# Fitting a nanobody to a DUF6879 domain-containing protein

The site on this DUF6879 domain-containing protein posed a problem of mixed chemistry. Its helices and loops set aromatic rings among acidic and basic side chains, so a nanobody had to cover nonpolar surface while leaving nearby charges with partners or access to water. All structures and binding effects described here were predicted by computation, and none was measured.

Target sequence: MRERPHLNHSTGERLELDVYRADFQQYFWNIGDLGFWKLERQQHFQEPGVESWEAFHRGDWEESLRLLAGPGGHYQEHLKKVADHGFALHRVRVVEEPIVPYLQWELNLLKLKAECGERTRVIGPERVRGLEDEGPLPEIIVLADFVLYEIVYDADGILAGGVRHKEPATVSAWREFIKNLHAEGEEMVEFFRRRVADLSPPDVSGPSAAHR

Starting nanobody: EVQLLESGGGLVQPGGSLRLSCAASGFSFSFFDMSWVRQAPGKGPEWVSGITAVKNLTYYADSVQGRFTISRDNSKNTLYLQMNSLRAEDTAVYYCARDDYFPNGHFRSRFSPDSRGQGTLVTVSS

Predicted structure:
């Protein structure tokens, strides 16, 4: 069983959304070989401003899928820019079953991002059970050795900011923790084919839709 | 508040050239990738070109590759698009856009009014 690093909230700095976005942006394109490492634990968020999510949220699954696959080429272009800057994006996605509607939508997006070069791996709740005795794993992004953010969402599951940690020991411990979980995970495209591709369209009238 | 002001559009004959400028304010311009997008009358928006904040790497849509050149001057908070060998199909309103990668790992539309200016009209007419 892997040991969960401490996250000392007394040393973190809360950043409101606009400050958080600017702070993140100043580091992101300079990441380099240590990479970008994200741990994503929650099974539901809201994504206002993301056109595909908005179509999903209003119940238009066919339009949602069309918008994911469709114009702009954002994911291909973005992942090409990341590769050209000499780093990689890594994500560990904890997936509980049965897969809730939001997560079904997000897994379609994550599959497309993985096909474009994002290094996403899926772990089941069994792999994190022993790590959550004192509470759920947090939402974490580690940027190289620069900074760790604990991502803050409001009561509706909408991105609201981040708590910034710059202490080198904290940044390093969480980067290694996420890297080790990632090494144990299943490749996103393989997981998608096995558990997601044959699901019926999501039912957005259920309990997870109550967070619209 | 993000403010982007495009200029340099006008009427030009096929084969001609124009240079577009975009003055940026209200954010740390040097931190962000920037793009040009365009929208022809009665059509959906189209990404044209992008330039990165770090290393100034440039990217172009196939339809403009070899004819357009994107550049930036961070000391003047200004983005440029040099358009050469213009064709009738280049007729559009051209928008300067700030490219955001949100920390939650999902993208928002680069065609959102919050991410672009009011635009400058380029008309290529024989």
């Amino acid at each position: 069983m892997r040991e969960r690093p401490h996250l000392n909230h007394s040393t973190g700095e809360r950043l409101e959304l606009d400050v958080y976005r600017a702070d993140f942006q100043q580091y992101f394109w300079n990441i380099g070989d240590l990479g970008f490492w994200k741990l994503e634990r929650q099974q539901h968020f809201q994504e206002p401003g993301v056109e595909s999510w908005e179509a999903f949220h209003r119940g238009d699954w066919e339009e949602s899928l069309r918008l994911l696959a469709g114009p702009g080429g954002h994911y291909q272009e973005h992942l090409k820019k990341v590769a050209d800057h000499g780093f990689a994006l890594h994500r560990v996605r904890v997936v509980e079953e049965p897969i809730v509607p939001y997560l079904q939508w997000e897994l379609n997006l994550l599959k497309l991002k993985a096909e474009c070069g994002e290094r996403t791996r899926v772990i089941g709740p069994e792999r994190v059970r022993g790590l959550e005795d004192e509470g759920p794993l947090p939402e974490i992004i580690v940027l190289a050795d620069f900074v760790l953010y604990e991502i803050v969402y409001d009561a509706d599951g909408i991105l609201a900011g981040g708590v910034r940690h710059k202490e080198p020991a904290t940044v390093s411990a969480w980067r290694e923790f996420i890297k080790n979980l990632h090494a144990e995970g299943e490749e996103m495209v393989e997981f998608f084919r096995r558990r997601v591709a044959d699901l019926s369209p999501p039912d957005v009238s259920g309990p997870s839709a109550a967070h619209r | 508040e993000v403010q982007l002001l495009e200029s340099g559009g006008g009427l030009v004959q096929p084969g001609g050239s124009l240079r577009l400028s975009c003055a940026a304010s209200g954010f740390s311009f040097s931190f962000f990738d920037m793009s040009w997008v365009r929208q022809a009358p009665g059509k959906g928006p189209e990404w044209v070109s992008g330039i990165t904040a770090v290393k100034n790497l440039t990217y172009y849509a196939d339809s403009v590759q070899g004819r357009f050149t994107i550049s930036r001057d961070n000391s003047k908070n200004t983005l440029y698009l040099q358009m050469n060998s213009l064709r009738a199909e280049d007729t559009a309103v051209y928008y300067c856009a700030r490219d955001d990668y949100f920390p939650n790992g999902h993208f928002r539309s680069r065609f959102s009014p919050d991410s672009r200016g009011q635009g400058t009209l380029v008309t290529v007419s024989s």

Residues were numbered sequentially along each chain, without an antibody numbering scheme. Each variant was made from the running best, initially the starting nanobody, and compared with it.

## Across the binding loops

Valine in place of the binder's Pro103, in CDR3, scored about level with the start. It kept proline's contacts with target Tyr20 and Phe24, reached Ile141 and Leu159, and made a backbone hydrogen bond to Lys38. Elsewhere, binder Asp100 lost its salt bridge to target Arg21, so gains and losses may have cancelled. Proline stayed.

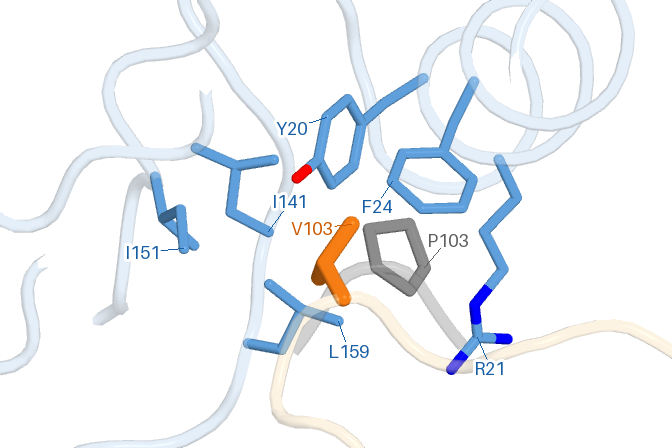
Valine (orange) in place of binder Pro103 (gray), with target residues including Tyr20, Phe24, Ile141 and Leu159 in blue. Each close-up shows one of several predicted models, with close polar atoms joined by dashes; the text counts only contacts that most of the models share.

Phenylalanine in place of Leu57 in CDR2, together with glycine in place of Phe102 in CDR3, was predicted to strengthen binding. The new ring lay against target Asp84 and His85, as leucine had, while glycine gave up the contact with target Arg21. Binder Phe107 and Ser109 gained backbone hydrogen bonds to target Tyr75 and Gly49, respectively. Neither replacement could be credited alone, and both were carried forward.

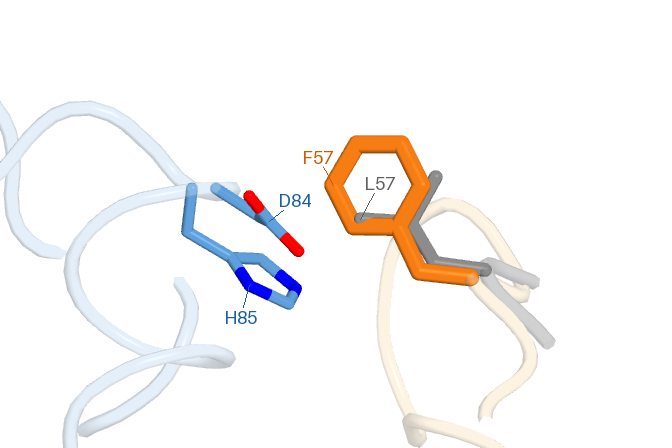
Phenylalanine in place of binder Leu57, beside target Asp84 and His85.

Proline in place of Ser28, in CDR1, scored above the running best and was kept. Serine had made no lasting contact, whereas proline rested on target Ala22. That small nonpolar contact, perhaps with a stiffer loop, may have outweighed the loss of a backbone hydrogen bond from binder Pro103 to target Lys38.

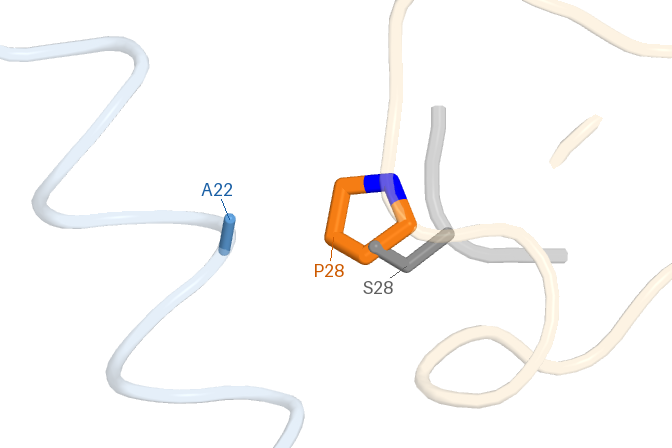
Proline in place of binder Ser28, beside target Ala22.

A variant with asparagine in place of Tyr59 in CDR2 and glutamate in place of Gly105 in CDR3 scored far below the running best. Tyrosine had lain along target Lys80 and Lys81 and hydrogen-bonded to Asp84; the shorter asparagine only grazed Glu77 and Lys81. Glutamate exchanged glycine's backbone hydrogen bond to target Lys113 for a salt bridge with Arg21. Either replacement could have been responsible, and both were dropped.

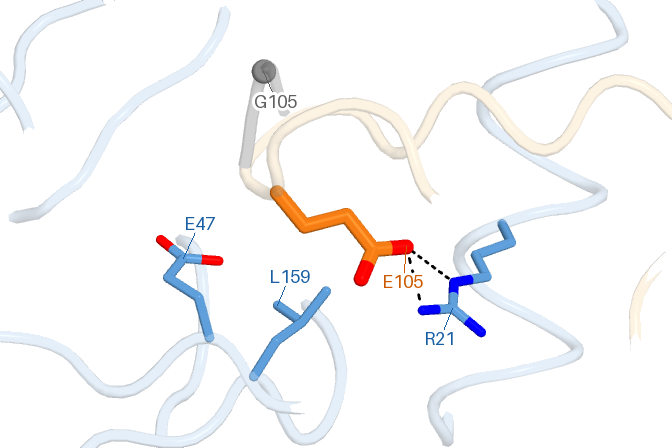
Glutamate in place of binder Gly105, with the old binder laid onto the new pose, near target Arg21, Glu47 and Leu159.

## CDR2 along the target helix bearing Lys81 and His85

Lysine in place of the binder's Thr52 was predicted to weaken binding greatly and was not kept. Threonine had fitted against target Lys81 and His85. The variant could not be placed reliably on the target, so its contacts were unknown, but a long, positive side chain beside target Lys81 plausibly brought crowding and repulsion.

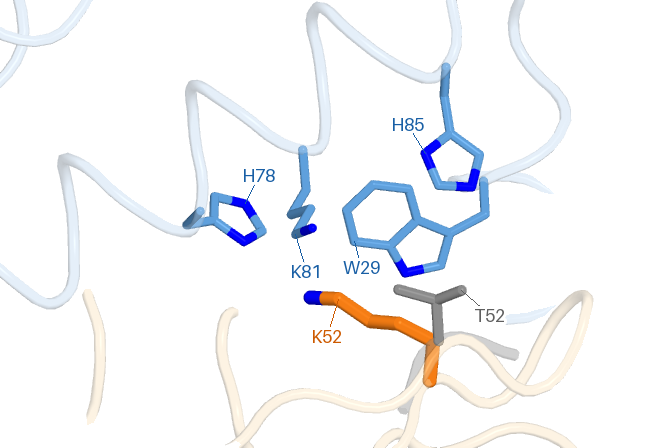
Lysine in place of binder Thr52, with target Trp29, His78, Lys81 and His85.

With methionine in place of Lys55, the binder scored below the running best, so lysine stayed. Both side chains only brushed target His85, and binder His106 and Ser109 even gained hydrogen bonds to target Glu106 and Glu51. The contacts did not explain the decline.

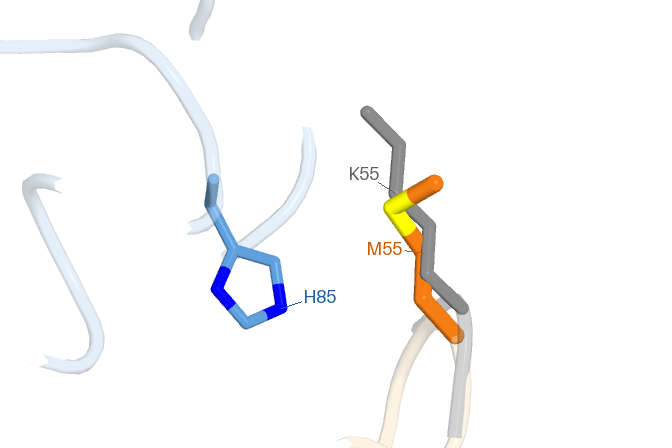
Methionine in place of binder Lys55, near target His85.

Phenylalanine in place of the binder's Tyr59 scored far below the running best and was set aside. Removing just the hydroxyl eliminated the hydrogen bond to target Asp84, and the ring lost contact with Lys80 while remaining on Lys81. Binder Arg98 also came close to the like-charged target Arg21. The hydroxyl probably anchored the ring, which suggested that losing tyrosine had also hurt the earlier asparagine variant.

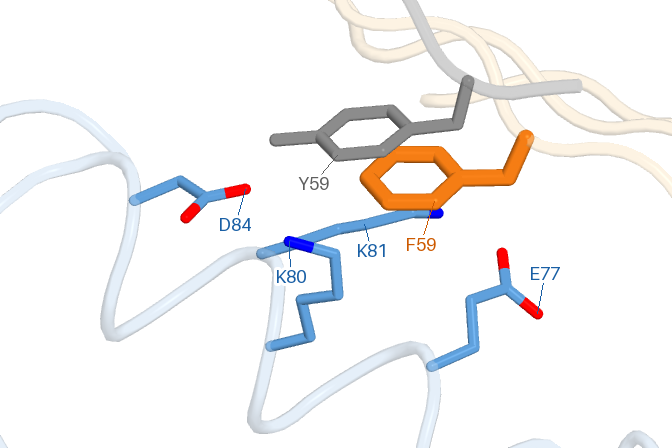
Phenylalanine in place of binder Tyr59, with target Glu77, Lys80, Lys81 and Asp84.

## The middle of CDR3 and the surface around target Trp29

Threonine in place of the binder's Gly105 left predicted binding about unchanged, and glycine was retained. The backbone hydrogen bond to target Lys113 disappeared, as did the bond from binder Asn104 to target Glu47, and threonine found no stable partner. Binder Tyr101 gained a hydrogen bond to target Glu77, so either it compensated or the lost bonds had contributed little.

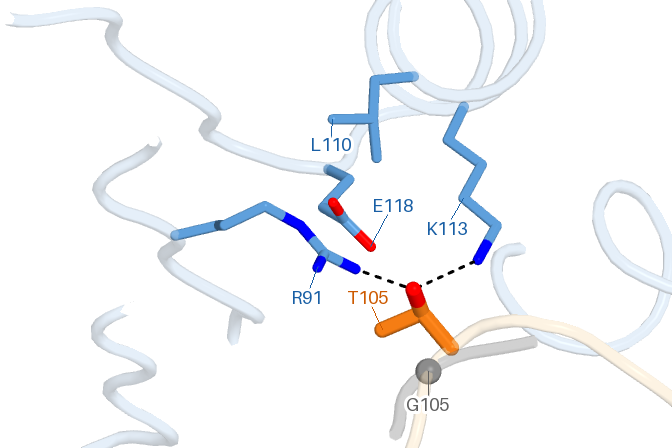
Threonine in place of binder Gly105, with target Arg91, Leu110, Lys113 and Glu118.

Glutamate in place of Asp33 in CDR1, combined with threonine in place of Arg108 in CDR3, scored on a par with the running best. The longer acid preserved the hydrogen bond to target Trp29 and the salt bridge to Lys81, although binder Asp99 lost its own bridge to that lysine. Threonine removed a positive charge near target Arg21 but gave up a hydrogen bond to the backbone of Pro48. These trades may have balanced, and neither replacement was kept.

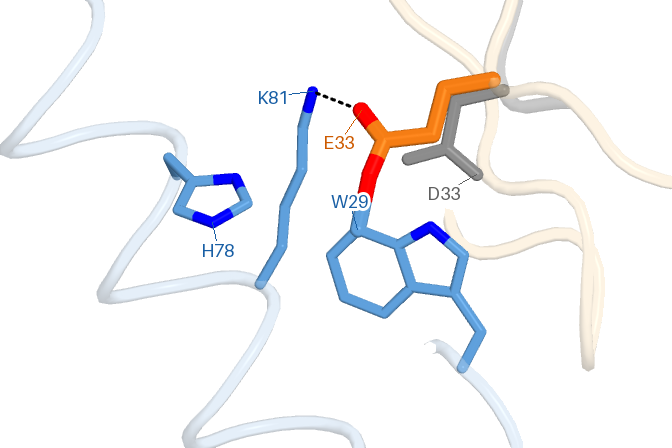
Glutamate in place of binder Asp33, with target Trp29, His78 and Lys81.

Isoleucine in place of Val54 in CDR2 and tyrosine in place of Gly105 in CDR3 were together predicted to weaken binding. Isoleucine held on to target Trp29 and His85 but lost Asn30. Tyrosine reached target Phe28, Phe36, His78 and Leu89, while binder Asn104 lost its hydrogen bond to target Glu47. Accommodating the ring may have cost more than its contacts returned, though this pair could not show that. Both were dropped.

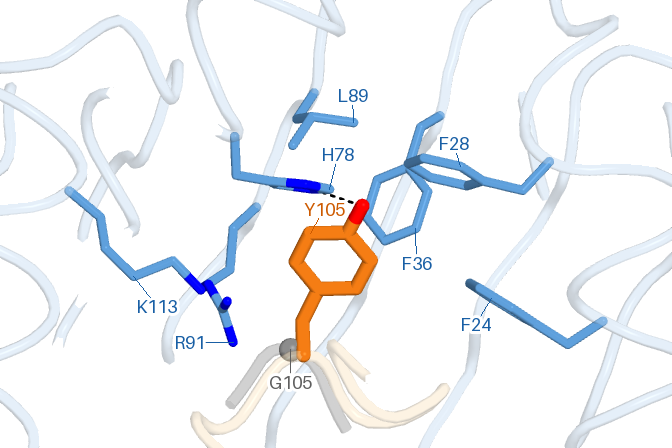
Tyrosine in place of binder Gly105, among target residues including Phe28, Phe36, His78, Leu89 and Lys113.

Proline in place of Ala53, in CDR2, was predicted to strengthen binding and joined the running best. Alanine had scarcely reached target Trp29, whereas the proline ring sat against it, a pairing that suits an aromatic surface. Binder Phe31 and Thr52 gained hydrogen bonds to target Gln25 and His85. Binder Asp33 lost its hydrogen bond to target Trp29, but binder Asp99 no longer sat close to the like-charged target Glu77. Closer packing and a more rigid loop were plausible reasons for the gain.

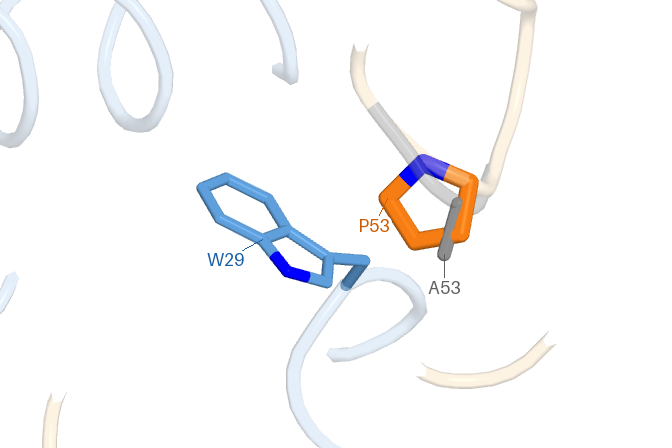
Proline in place of binder Ala53, beside target Trp29.

## Side chains facing the target's aromatic rings

Tryptophan in place of Tyr101 with arginine in place of Gly102, both in CDR3, scored about the same as the running best. The larger ring met the same target residues, Phe24, Phe28 and His78. Arginine added a contact with target Arg21 that glycine had lacked, but brought like charges together. The extra bulk appeared to offer no net benefit, and the pair was not adopted.

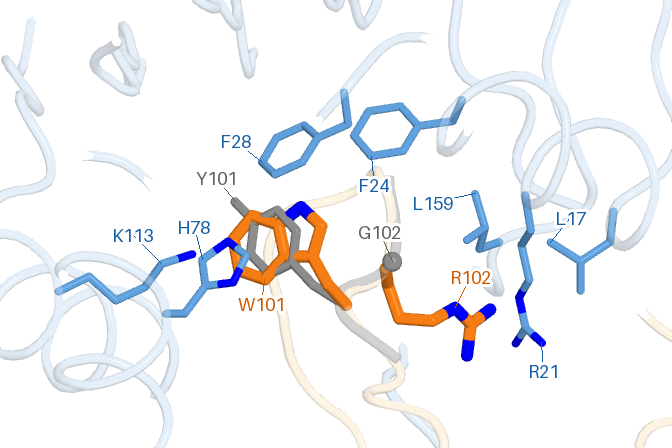
Tryptophan and arginine in place of binder Tyr101 and Gly102, with target residues including Arg21, Phe24, Phe28 and His78.

Serine in place of the binder's Thr52 scored below the running best. It kept the hydrogen bond to target His85 but lost threonine's packing against Lys81 and His85, and binder Phe31 lost its backbone bond to target Gln25. Taken with the lysine variant, this suggested a compact space in which threonine's methyl group was useful. Threonine stayed.

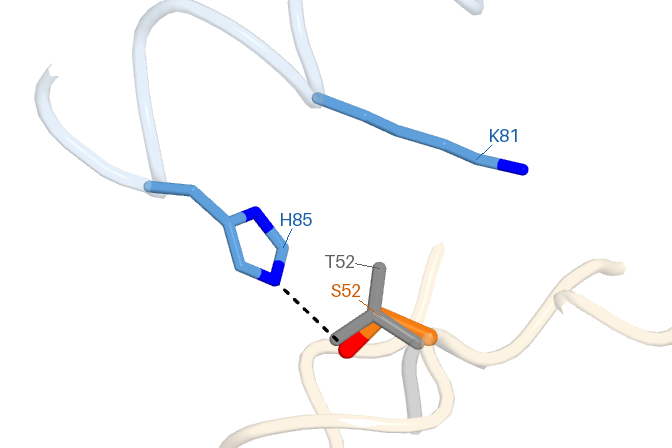
Serine in place of binder Thr52, beside target Lys81 and His85.

Isoleucine in place of the binder's Val54, this time alone, made little difference to predicted binding and was not kept. Both residues touched target Trp29 and made a backbone hydrogen bond to His85. This pointed to tyrosine at binder position 105 as the likelier burden in the earlier pair, although Pro53 had since altered the loop.

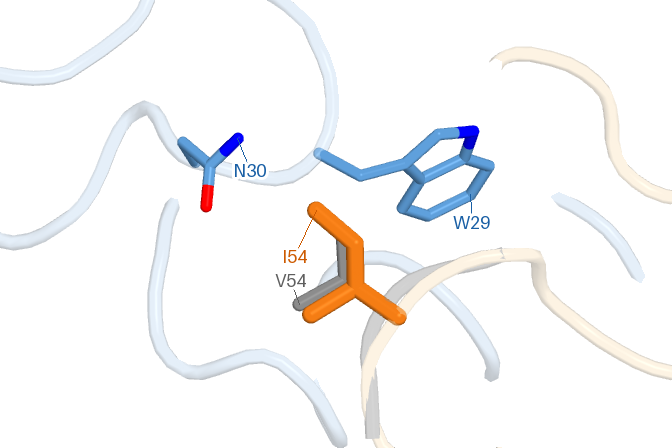
Isoleucine in place of binder Val54, with target Trp29 and Asn30.

Alanine in place of Pro103, in CDR3, scored roughly level with the running best, which stayed as it was. Alanine maintained contact with target Tyr20 and Phe24, touched Arg21 and added a backbone hydrogen bond to Tyr20. As with valine, a small nonpolar side chain seemed sufficient.

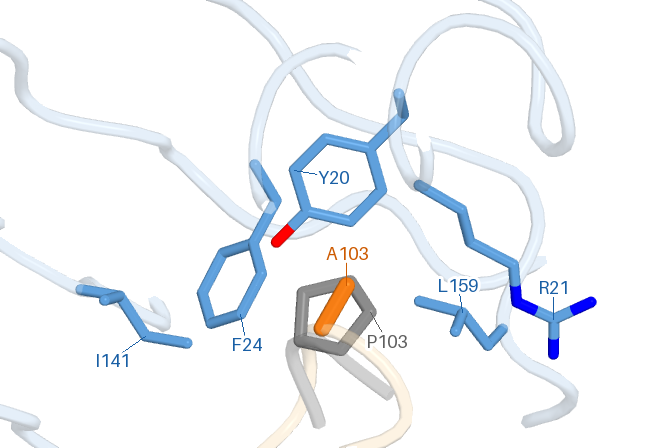
Alanine in place of binder Pro103, with target residues including Tyr20, Arg21 and Phe24.

With asparagine in place of the binder's Phe107, predicted binding was essentially unchanged. Asparagine lost the ring's contact with target His78 but remained against His74 and Tyr75, preserved the backbone bond to Tyr75 and added a hydrogen bond to His74. A polar contact may have substituted for aromatic packing. The replacement was not carried forward.

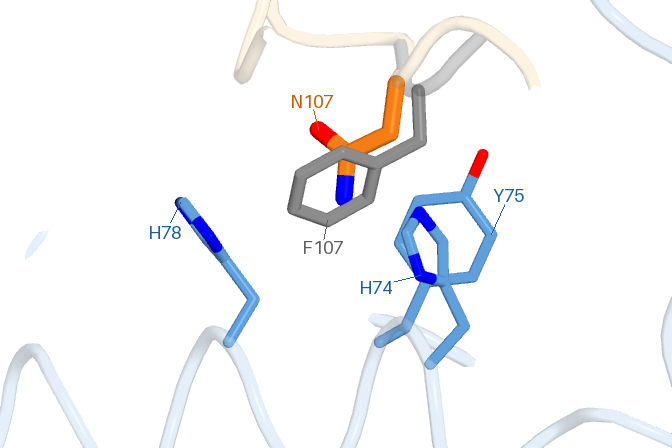
Asparagine in place of binder Phe107, beside target His74, Tyr75 and His78.

Proline in place of the same Phe107 scored close to the running best and did not displace it. Of the ring's target partners, only His74 remained. Binder Tyr101, however, shifted from target Phe24 and Phe28 to His74 and Tyr75 and hydrogen-bonded to Lys113, so CDR3 may have compensated by rearranging.

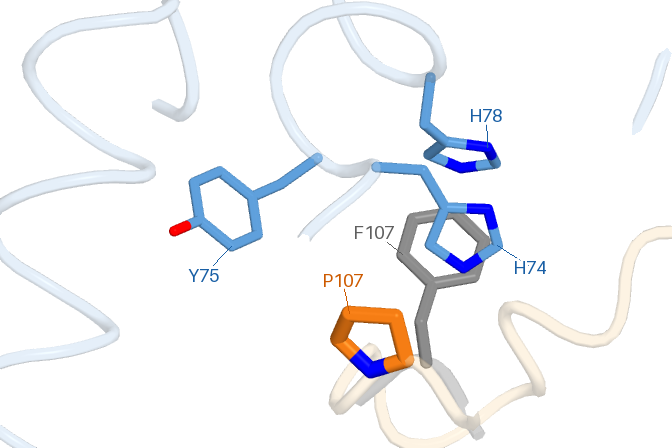
Proline in place of binder Phe107, with target His74, Tyr75 and His78.

Histidine in place of Pro53 in CDR2, along with tryptophan in place of Pro103 in CDR3, was predicted to weaken binding sharply. The first proline had rested on target Trp29 and the second on Tyr20 and Phe24, but the variant yielded no dependable model of the complex. Either larger ring could have crowded the interface, and neither was kept.

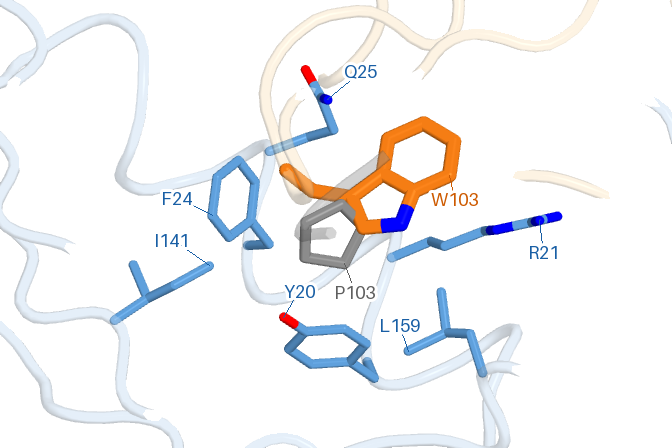
Tryptophan in place of binder Pro103, with target residues including Tyr20, Arg21, Phe24 and Gln25.

## The whole interface

The best design overall carried proline in place of Ser28 and of Ala53, phenylalanine in place of Leu57 and glycine in place of Phe102. It scored far above the start, and its interface was predicted with confidence.

Final nanobody: EVQLLESGGGLVQPGGSLRLSCAASGFPFSFFDMSWVRQAPGKGPEWVSGITPVKNFTYYADSVQGRFTISRDNSKNTLYLQMNSLRAEDTAVYYCARDDYGPNGHFRSRFSPDSRGQGTLVTVSS

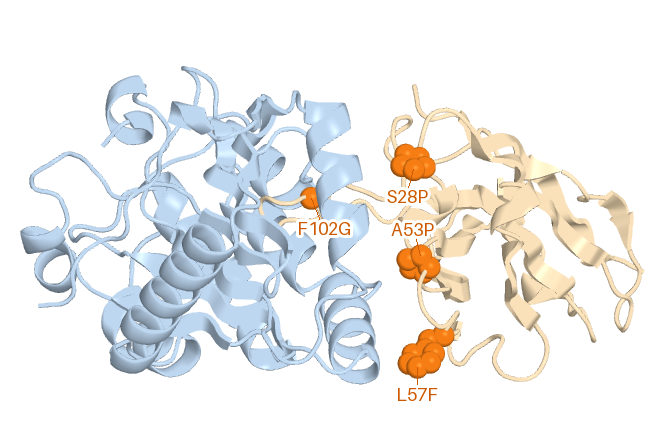
The final complex, with the target pale blue, the binder pale orange and the side chains that differ from the start as orange spheres.

The predictions placed the clearest demands on CDR2. They favored tyrosine at binder position 59, with its ring along target Lys80 and Lys81 and its hydroxyl on Asp84, and threonine at 52, fitted against target Lys81 and His85. They also favored prolines at binder positions 53 and 28, facing target Trp29 and Ala22. Binder Phe57 and Gly102 were supported only as a pair, and lysine was preferred to methionine at 55 for no evident reason.

CDR3 covered much of the site but was more permissive. Proline, valine or alanine served at 103, glycine or threonine at 105, and position 107 did not require an aromatic ring. In the final model, binder Asp33 and Asp99 paired with target Lys81, Asp100 with target Arg21, and Arg110 with target Glu77, though no variant removed these charges to test them.

The predictions argued against removing the hydroxyl at binder position 59, against trimming position 52 or placing a long cation there and, less certainly, against bulky rings at 53, 103 or 105. Added contacts alone were a poor guide to predicted binding, which depended more clearly on a close fit around target Trp29 and the helix from Lys80 to His85.